# A nanobody interface on an OmpR family response regulator

The surface covered by the nanobody comprised a largely hydrophobic helix face, flanked by charged residues, and a neighbouring loop. It belonged to a DNA-binding response regulator of the OmpR family from Actinomycetes. All structures and binding effects described here were computed, and none was measured.

Target sequence: MAAQRVLVAEDDPDIGLLIDFKLAQAGLDVITVADGAVVLDRARATEPDLFLLDVHLPGRSGLELCADLRQDPITRDKPIMLLSGGAHQWEIDEGLAAGANEYLVKPFSPAKLLEHVQNLLSAP

Starting nanobody: QVQLVQSGGGLVQAGGSLRLSCAASVRGFIELDMGWYRQAPGKQRELVADIEYDGTADYADSGKGRFTISRDNAKNTVYLQMNRLKPEDTAVYYCHALLLDPDWKLAWGQGTQVTVSS

A model of the two together, with the target as the first chain:
């Protein structure tokens, strides 16, 4: 079976390595970017199956990226997961309204992240 | 707030074994996910093994089957048992701890040299 591809937008390079490690151990093909401004161009070039976006990114926020991805024909139907420290219901509602399929509130372990990613990739 | 103190390491012949230790010094109770990175001369840092607070462990392919990570939560200490060492395992080994509150942040140990002679 072909490896499913996940684009991860996370600006801390060491955290990005940890996320990459966990997802790659599960057989996923991982692409990491640190700057929100390059996410859409990278997505067009690599056509990921899922987007994992930190809400707070330099260049372009995870919320702005949701809107961008939903407008582009290549990416508009792909699952999007947002990661955030913001736990208020209005923050969660804003993320989902921007187009995310899930809004995962920090803190959580990398193993929990993998479970959510695998669930989204396997959803009908 | 978290200090990581490493011990172990040193020079060993190929085929030998070493055990690395990393003790976390914390104020109060913190659940930590911990693990080990390594960096060989002229190479980028790579993650070697990771262990969650509940004991779930993951390994990079380079050490799978030869390395075992374990933890003693009463001492806030993780161990990396490295067996059947190869010259390619020569690197500085850094332990890390993932701080889960309020945001993800990595704390790092000081590094310990592992040298495997052929």
């Amino acid at each position: 079976m072909a490896a499913q591809r996940v684009l991860v937008a996370e600006d801390d390079p060491d955290i990005g390595l940890l996320i990459d490690f966990k997802l790659a151990q599960a057989g996923l093909d991982v692409i990491t970017v640190a700057d929100g401004a390059v996410v859409l161009d990278r997505a067009r070039a690599t056509e990921p199956d899922l987007f994992l976006l930190d809400v707070h990114l330099p260049g372009r926020s995870g919320l702005e990226l949701c809107a961008d991805l939903r407008q582009d024909p290549i990416t508009r139907d792909k699952p999007i997961m947002l990661l955030s420290g913001g736990a208020h219901q209005w923050e969660i509602d804003e993320g989902l309204a921007a187009g995310a399929n899930e809004y995962l509130v920090k803190p959580f372990s990398p193993a929990k992240l993998l479970e959510h990613v695998q669930n989204l990739l396997s959803a009908p | 707030q978290v200090q990581l103190v490493q011990s172990g390491g040193g020079l060993v012949q190929a085929g030998g074994s070493l055990r690395l230790s990393c003790a976390a010094s914390v104020r109060g109770f913190i659940e930590l996910d911990m693990g080990w990175y390594r960096q060989a001369p002229g190479k980028q840092r790579e993650l070697v093994a990771d262990i969650e607070y509940d004991g779930t462990a993951d390994y990079a392919d380079s050490g799978k089957g030869r390395f075992t990570i374990s933890r003693d939560n009463a001492k806030n200490t993780v161990y990396l048992q490295m067996n059947r060492l190869k010259p390619e395992d020569t690197a500085v080994y850094y332990c890390h701890a993932l701080l889960l509150d309020p945001d993800w942040k990595l704390a790092w140990g000081q590094g310990t040299q592992v040298t495997v002679s052929s």

Residues are numbered sequentially along each chain, without an antibody numbering scheme. In the starting model, the nanobody's framework lay against the target's D14, L17, L18 and F21, CDR2 faced K22 and Q25, and CDR3 reached across I15 toward the loop from K106 to P110. In each round, a script made replacements in the nanobody then standing as the running best.

## Round 1

The replacements were D to L at position 58 in CDR2 and, in CDR3, L to P at 100 and D to T at 101. D58 had rested against the target's F21 and formed a salt bridge with K22. L100 had grazed P107 and F108, and D101 had made no steady contact.

Carrying these replacements, the binder was essentially unchanged in predicted binding, and the starting design was retained. L58 lay against the target's F21, K22 and Q25, while P100 and T101 only skimmed the loop. The added packing may have offset the lost salt bridge.

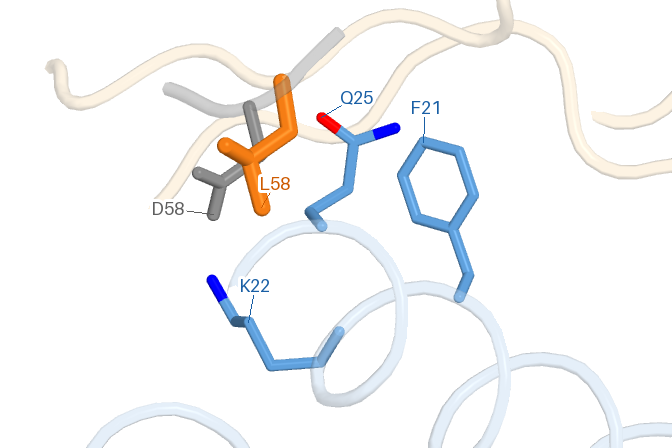
D to L at position 58 beside the target's F21, K22 and Q25, with the old side chain gray, the new one orange and target residues blue. Throughout, dashed lines are the polar contacts of just the one model drawn; the text goes by what most predictions agree on, which may be fewer bonds.

## Round 2

D to L at position 58 was paired with I to S at 30 in CDR1. D58 had engaged the target's F21 and K22, whereas I30 had no lasting contact.

With this pair applied, predicted recognition improved, and the variant became the running best. L58 met the target's F21 and Q25, and S30 remained free. The binder's D33 gained a salt bridge to K22, and its W104 reached L113. Leucine plausibly suited the aromatic F21 while another acid served K22, although neither replacement was tested alone.

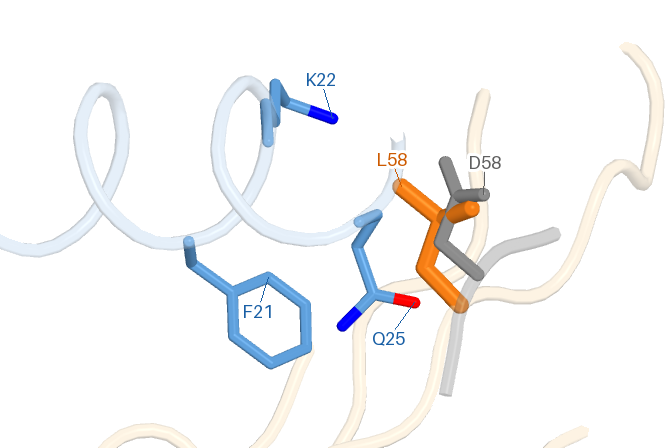
D to L at position 58, with the target's F21, K22 and Q25.

## Round 3

This round made Y to E at position 53 in CDR2, with L to F at 98 and P to A at 102 in CDR3. Y53 had brushed the target's S109, L98 had pressed against L18 and P110, and P102 had skimmed G85, K106 and P107.

The predicted effect was favorable, and all three were carried forward. E53 hydrogen-bonded to the target's S109, F98 extended its packing to I15, and A102 stayed peripheral. The binder's D33 gained contact with P110 and L58 with K22, although D103 lost a salt bridge to K106. The larger ring and new hydrogen bond may both have contributed.

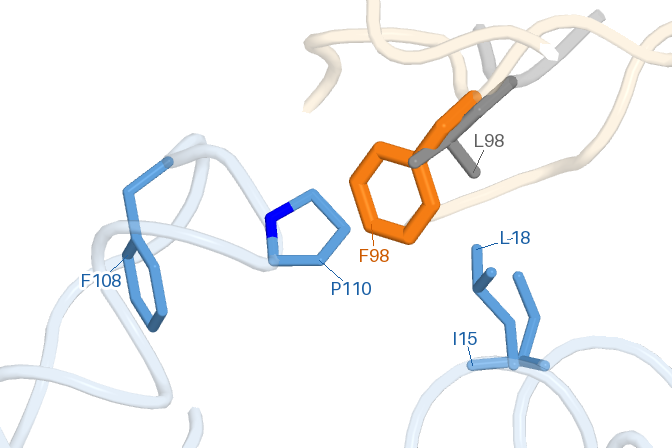
L to F at position 98, with the target's I15, L18, F108 and P110.

## Round 4

CDR3 received A to E at position 102 and W to K at 104. A102 had lightly touched the target's loops. W104 had nestled among L83, K106, F108 and L113 and hydrogen-bonded to the F108 backbone.

Predicted binding was greatly reduced, and the running best stood. K104 held no steady contact, E102 merely grazed the target's G85, and the binder's L58 lost Q25. A charged side chain was probably a poor substitute for a ring in this mostly nonpolar pocket.

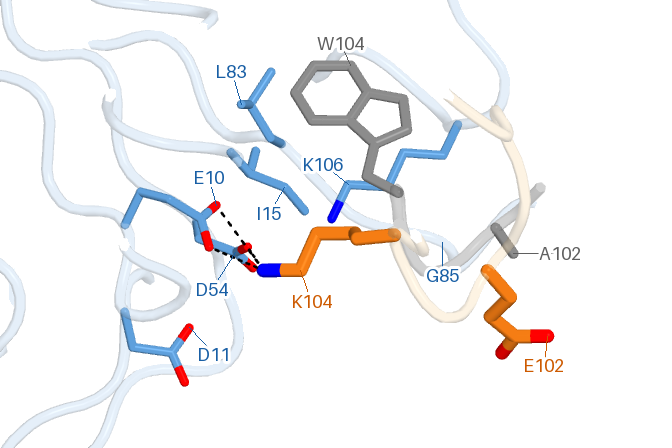
W to K at position 104 and A to E at 102, with target residues including I15, L83, G85 and K106.

## Round 5

The replacements were E to Y at position 53, L to Q at 100 and A to E at 102. E53 had hydrogen-bonded to the target's S109, L100 had leaned on F108, and A102 had been marginal.

The mutant showed sharply diminished binding in the prediction and was discarded. Y53 only brushed the target's S109, Q100 shifted to that serine, and E102 had no stable partner. The binder's D33 lost P110, and L58 lost K22. Giving up both a hydrogen bond and nonpolar packing probably loosened the hold on the loop.

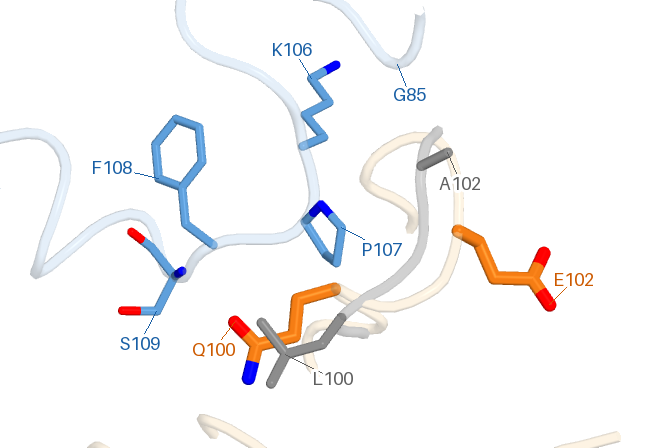
L to Q at position 100 and A to E at 102, with the target's G85 and K106 to S109.

## Round 6

Y to T at position 59 accompanied F to M at 98 and L to W at 106. The Y59 backbone had hydrogen-bonded to the target's Q25, F98 had covered I15, L18 and P110, and L106 had adjoined D14 and I15.

Carrying these replacements, the binder was severely impaired in predicted binding and was set aside. It could not be placed reliably, so no new contacts could be read. Tryptophan may have crowded the helix, or flexible methionine may have fitted less well than the ring.

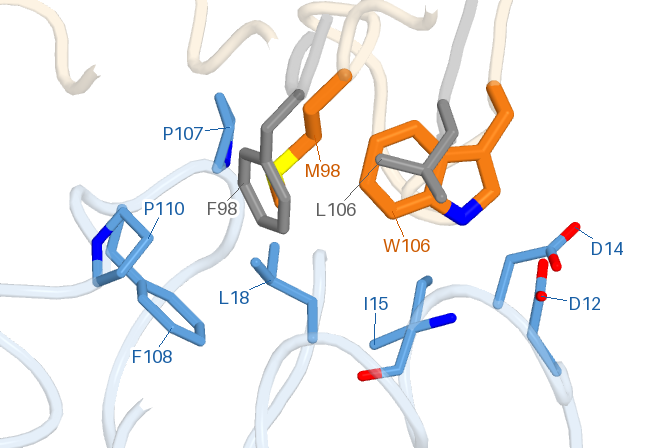
L to W at position 106 and F to M at 98, with target residues including D14, I15, L18 and P110.

## Round 7

This round made D to N at position 50 in CDR2 and D to S at 103 in CDR3. D50 had touched the target's F21 and paired with K22, while D103 had only grazed K106.

Recognition was predicted to deteriorate markedly, leaving the running best in place. N50 kept the target's F21 but lost the salt bridge, and S103 made no steady contact. The binder's D33 lost K22 and P110, and E53 lost S109, although L100 gained it. Because asparagine preserves aspartate's shape, the result suggested that charge mattered near K22.

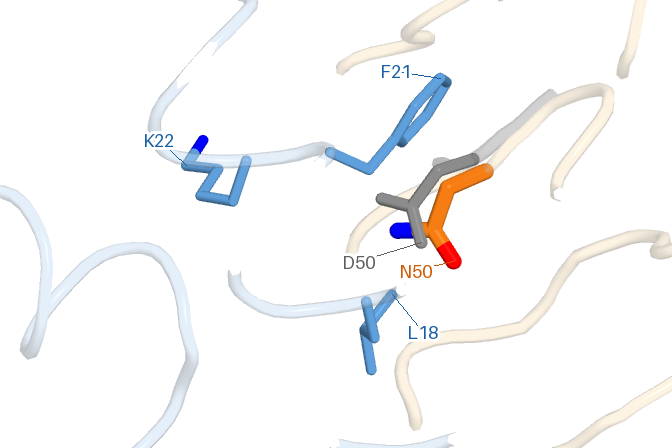
D to N at position 50, with the target's L18, F21 and K22.

## Round 8

The replacements were Y to R at position 59 and F to R at 98. Y59 had bonded through its backbone to the target's Q25, and F98 had lain across I15, L18 and P110.

The predicted effect was strongly unfavorable, and neither was kept. No dependable binding arrangement emerged. Arginine at 98 would have brought charge onto a hydrophobic patch, a plausible cost, though position 59 may also have contributed.

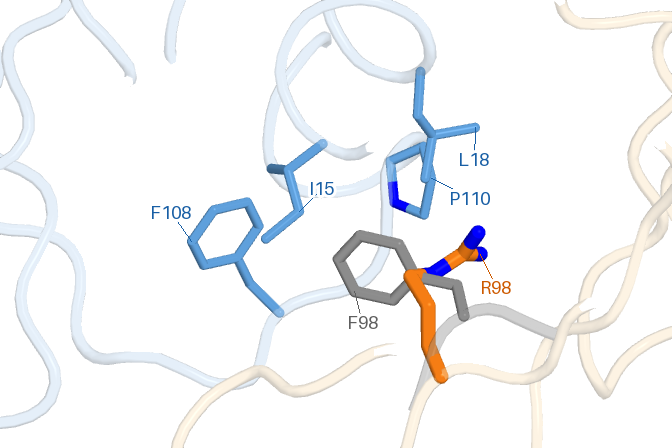
F to R at position 98, with the target's I15, L18, F108 and P110.

## Round 9

D to K at position 33 in CDR1 came with E to P at 53 and L to Y at 100. D33 had paired with the target's K22 and touched P110, E53 had bonded to S109, and L100 had contacted F108.

With these applied, expected binding fell steeply, and the variant was dropped. Its position on the target was uncertain. Lysine at 33 would probably have repelled the target's K22, and proline could not have reproduced glutamate's hydrogen bond.

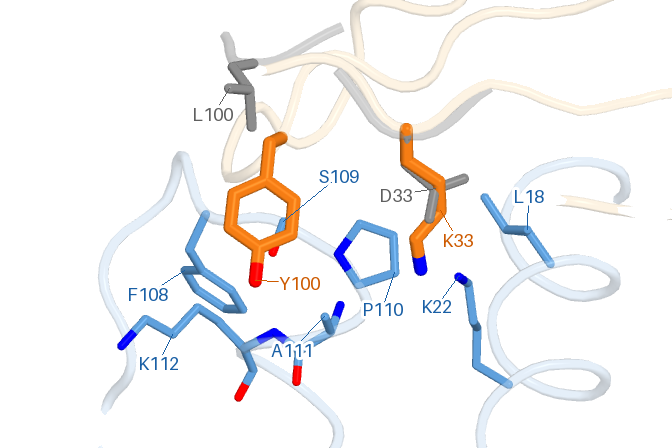
D to K at position 33 and L to Y at 100, laid onto the earlier design's pose, with target residues including K22, F108 and P110.

## Round 10

This round combined D to I at position 33, Y to L at 59 and W to V at 104. D33 had engaged the target's K22 and P110, the Y59 backbone had held Q25, and W104 had occupied the pocket by L83 and F108.

The mutant's modelled binding was far weaker, and the running best remained. No trustworthy complex was obtained. Isoleucine could not form a salt bridge, and valine, though nonpolar, was probably too small for the pocket.

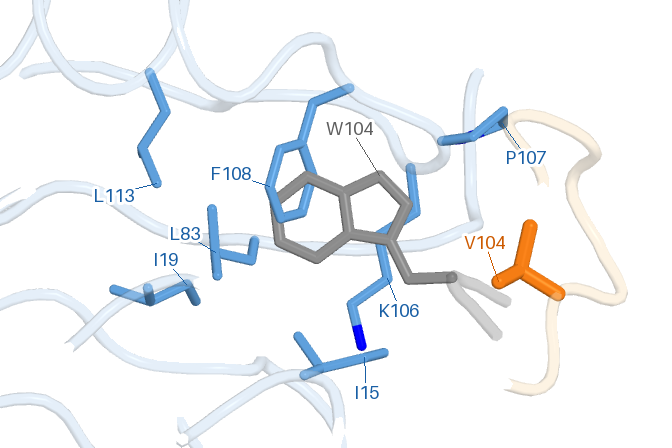
W to V at position 104, with target residues including I15, L83, K106 and F108.

## Round 11

CDR2 received L to Y at position 58 and Y to R at 59. L58 had rested against the target's F21, K22 and Q25, and the Y59 backbone had bonded to Q25.

Carrying this pair, the binder was heavily impaired in predicted binding and was not taken further. Both new residues preserved their predecessors' contacts, although the binder's E53 lost its bond to the target's S109. The contacts did not explain so large a decline.

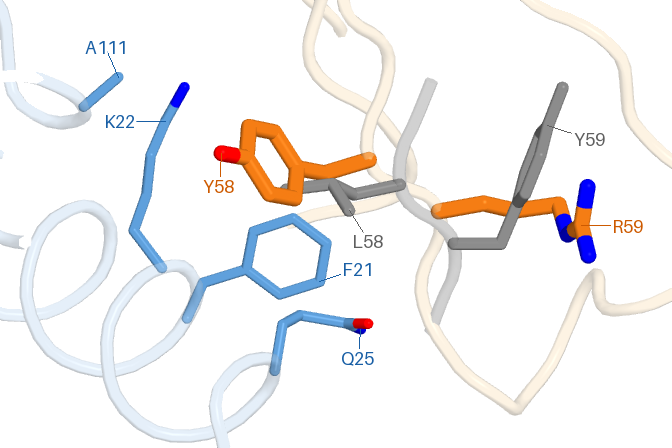
L to Y at position 58 and Y to R at 59, with the target's F21, K22, Q25 and A111.

## Round 12

The replacements, all in CDR3, were F to W at position 98, A to V at 102 and K to L at 105. F98 had covered the target's I15, L18 and P110. A102 had skimmed G85, K106 and P107, and K105 had grazed I15.

Predicted recognition deteriorated greatly, so none was retained. The model settled on no reliable placement. Tryptophan may have exceeded the space that had accommodated leucine and phenylalanine, although its effect was not isolated.

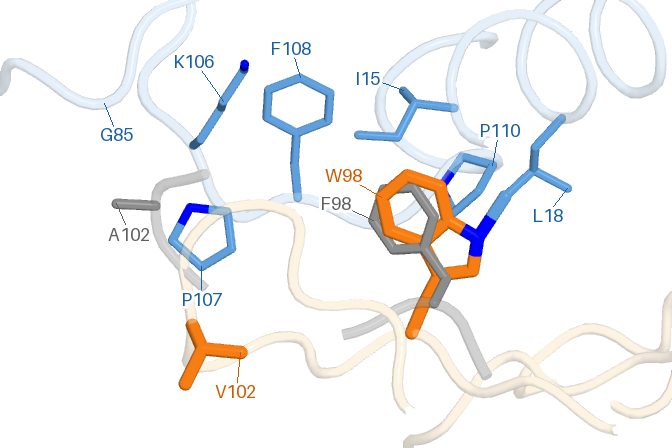
F to W at position 98 and A to V at 102, with target residues including I15, L18, P107 and P110.

## Round 13

E to D at position 52 in CDR2 joined F to I at 98 and L to G at 106. E52 had formed a salt bridge with the target's K22, while F98 and L106 had flanked I15.

The computed effect was highly unfavorable, and the running best was unchanged. The complex was too uncertain to assign contacts. Each replacement shortened or removed a side chain, which may have cost reach toward the target's K22 and coverage of I15.

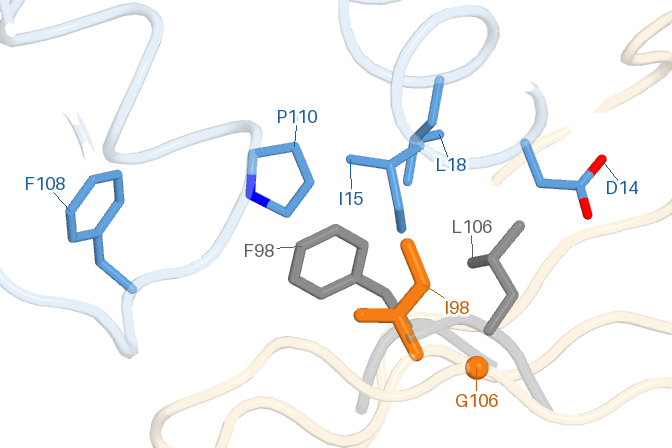
F to I at position 98 and L to G at 106, with the target's D14, I15, L18, F108 and P110.

## Round 14

This round made D to T at position 101 and W to F at 104. D101 had brushed the target's K106 and P107. W104 had contacted L83, K106, F108 and L113 and bonded to the F108 backbone.

With both applied, predicted binding was enhanced, and the variant became the running best. F104 kept the target's L83, K106 and F108 and gained I15, while giving up L113 and the hydrogen bond. T101 stayed peripheral, and the binder's L100 gained P107. Aromatic packing therefore seemed more important than that bond, although the gain belonged to the pair.

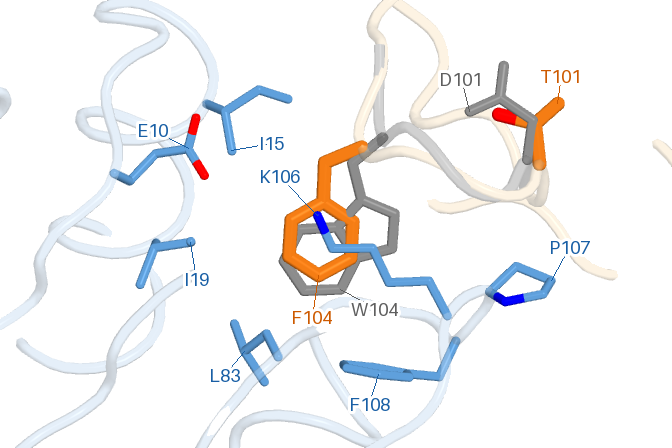
W to F at position 104 and D to T at 101, with target residues including I15, L83, K106, P107 and F108.

## Round 15

The replacements were D to L at position 50, L to Q at 100 and F to D at 104. D50 had engaged the target's F21 and K22, L100 had covered P107 and F108, and F104 had sat among I15, L83, K106 and F108.

The mutant's predicted binding was much diminished, and it was discarded. L50 met the target's L18 and F21 without a salt bridge, Q100 only grazed P107, and D104 held no steady contact. The binder's D33 lost K22, E53 lost S109, and F98 lost I15. Charge pairing and hydrophobic packing had apparently been disrupted together.

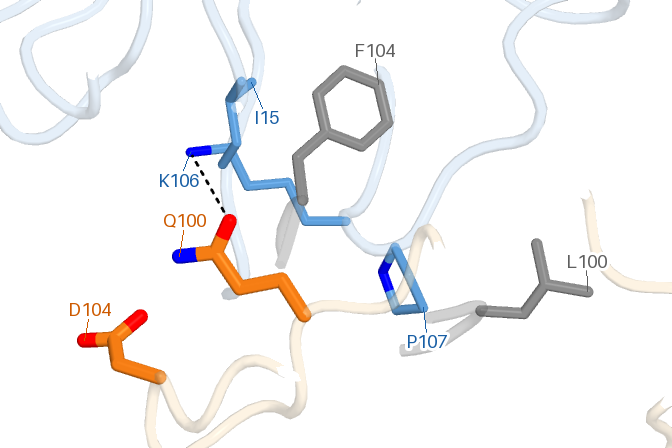
F to D at position 104 and L to Q at 100, the old binder laid onto the new pose, with the target's I15, K106 and P107.

## Round 16

CDR3 received H to V at position 96 and T to W at 101. H96 had lightly touched the target's L18, and T101 had skimmed K106 and P107.

Carrying these replacements, the binder was greatly impaired in predicted binding, and the running best stood. V96 made no steady contact, W101 only brushed the target's K106, and the binder's E53 lost S109. These modest changes left the size of the loss unexplained, though CDR3 may have changed shape.

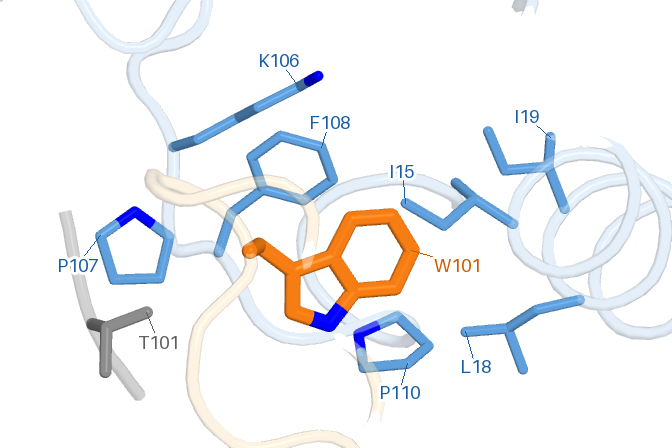
T to W at position 101, the old binder laid onto the new pose, with target residues including K106, P107 and F108.

## The resulting design and the target's preferences

The best design overall came from round 14. It carried S30, E53, L58, F98, T101, A102 and F104, had a confidently modelled interface, and was predicted to bind far better than the starting nanobody.

Final nanobody: QVQLVQSGGGLVQAGGSLRLSCAASVRGFSELDMGWYRQAPGKQRELVADIEEDGTALYADSGKGRFTISRDNAKNTVYLQMNRLKPEDTAVYYCHAFLLTADFKLAWGQGTQVTVSS

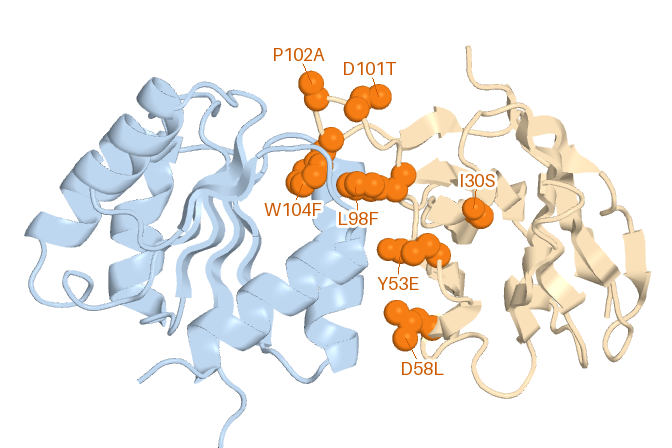
The final complex, with the target pale blue, the binder pale orange and side chains that differ from the start as orange spheres.

Because replacements always came in groups, preferences at single positions remained inferences. The predictions favored a hydrophobic CDR3, with phenylalanine at 98 over the target's I15, L18 and P110, and an aromatic residue at 104 beside L83, K106 and F108. Leucines at 100 and 106 covered the loop and helix on either side.

Around this core, the predictions favored acids at binder positions 33, 50 and 52 for the target's K22, glutamate at 53 for S109, and leucine at 58 against F21. The binder's Y59 backbone bonded to Q25, and every variant replacing that tyrosine fared poorly. Framework residues Y37, R45, L47 and W108, never varied, held the helix from D14 to F21.

The predictions argued against charge at binder positions 98 or 104, a small residue at 104, glutamine at 100, tryptophan at 98 or 106, and any neutralization or reversal of the acids facing the target's K22.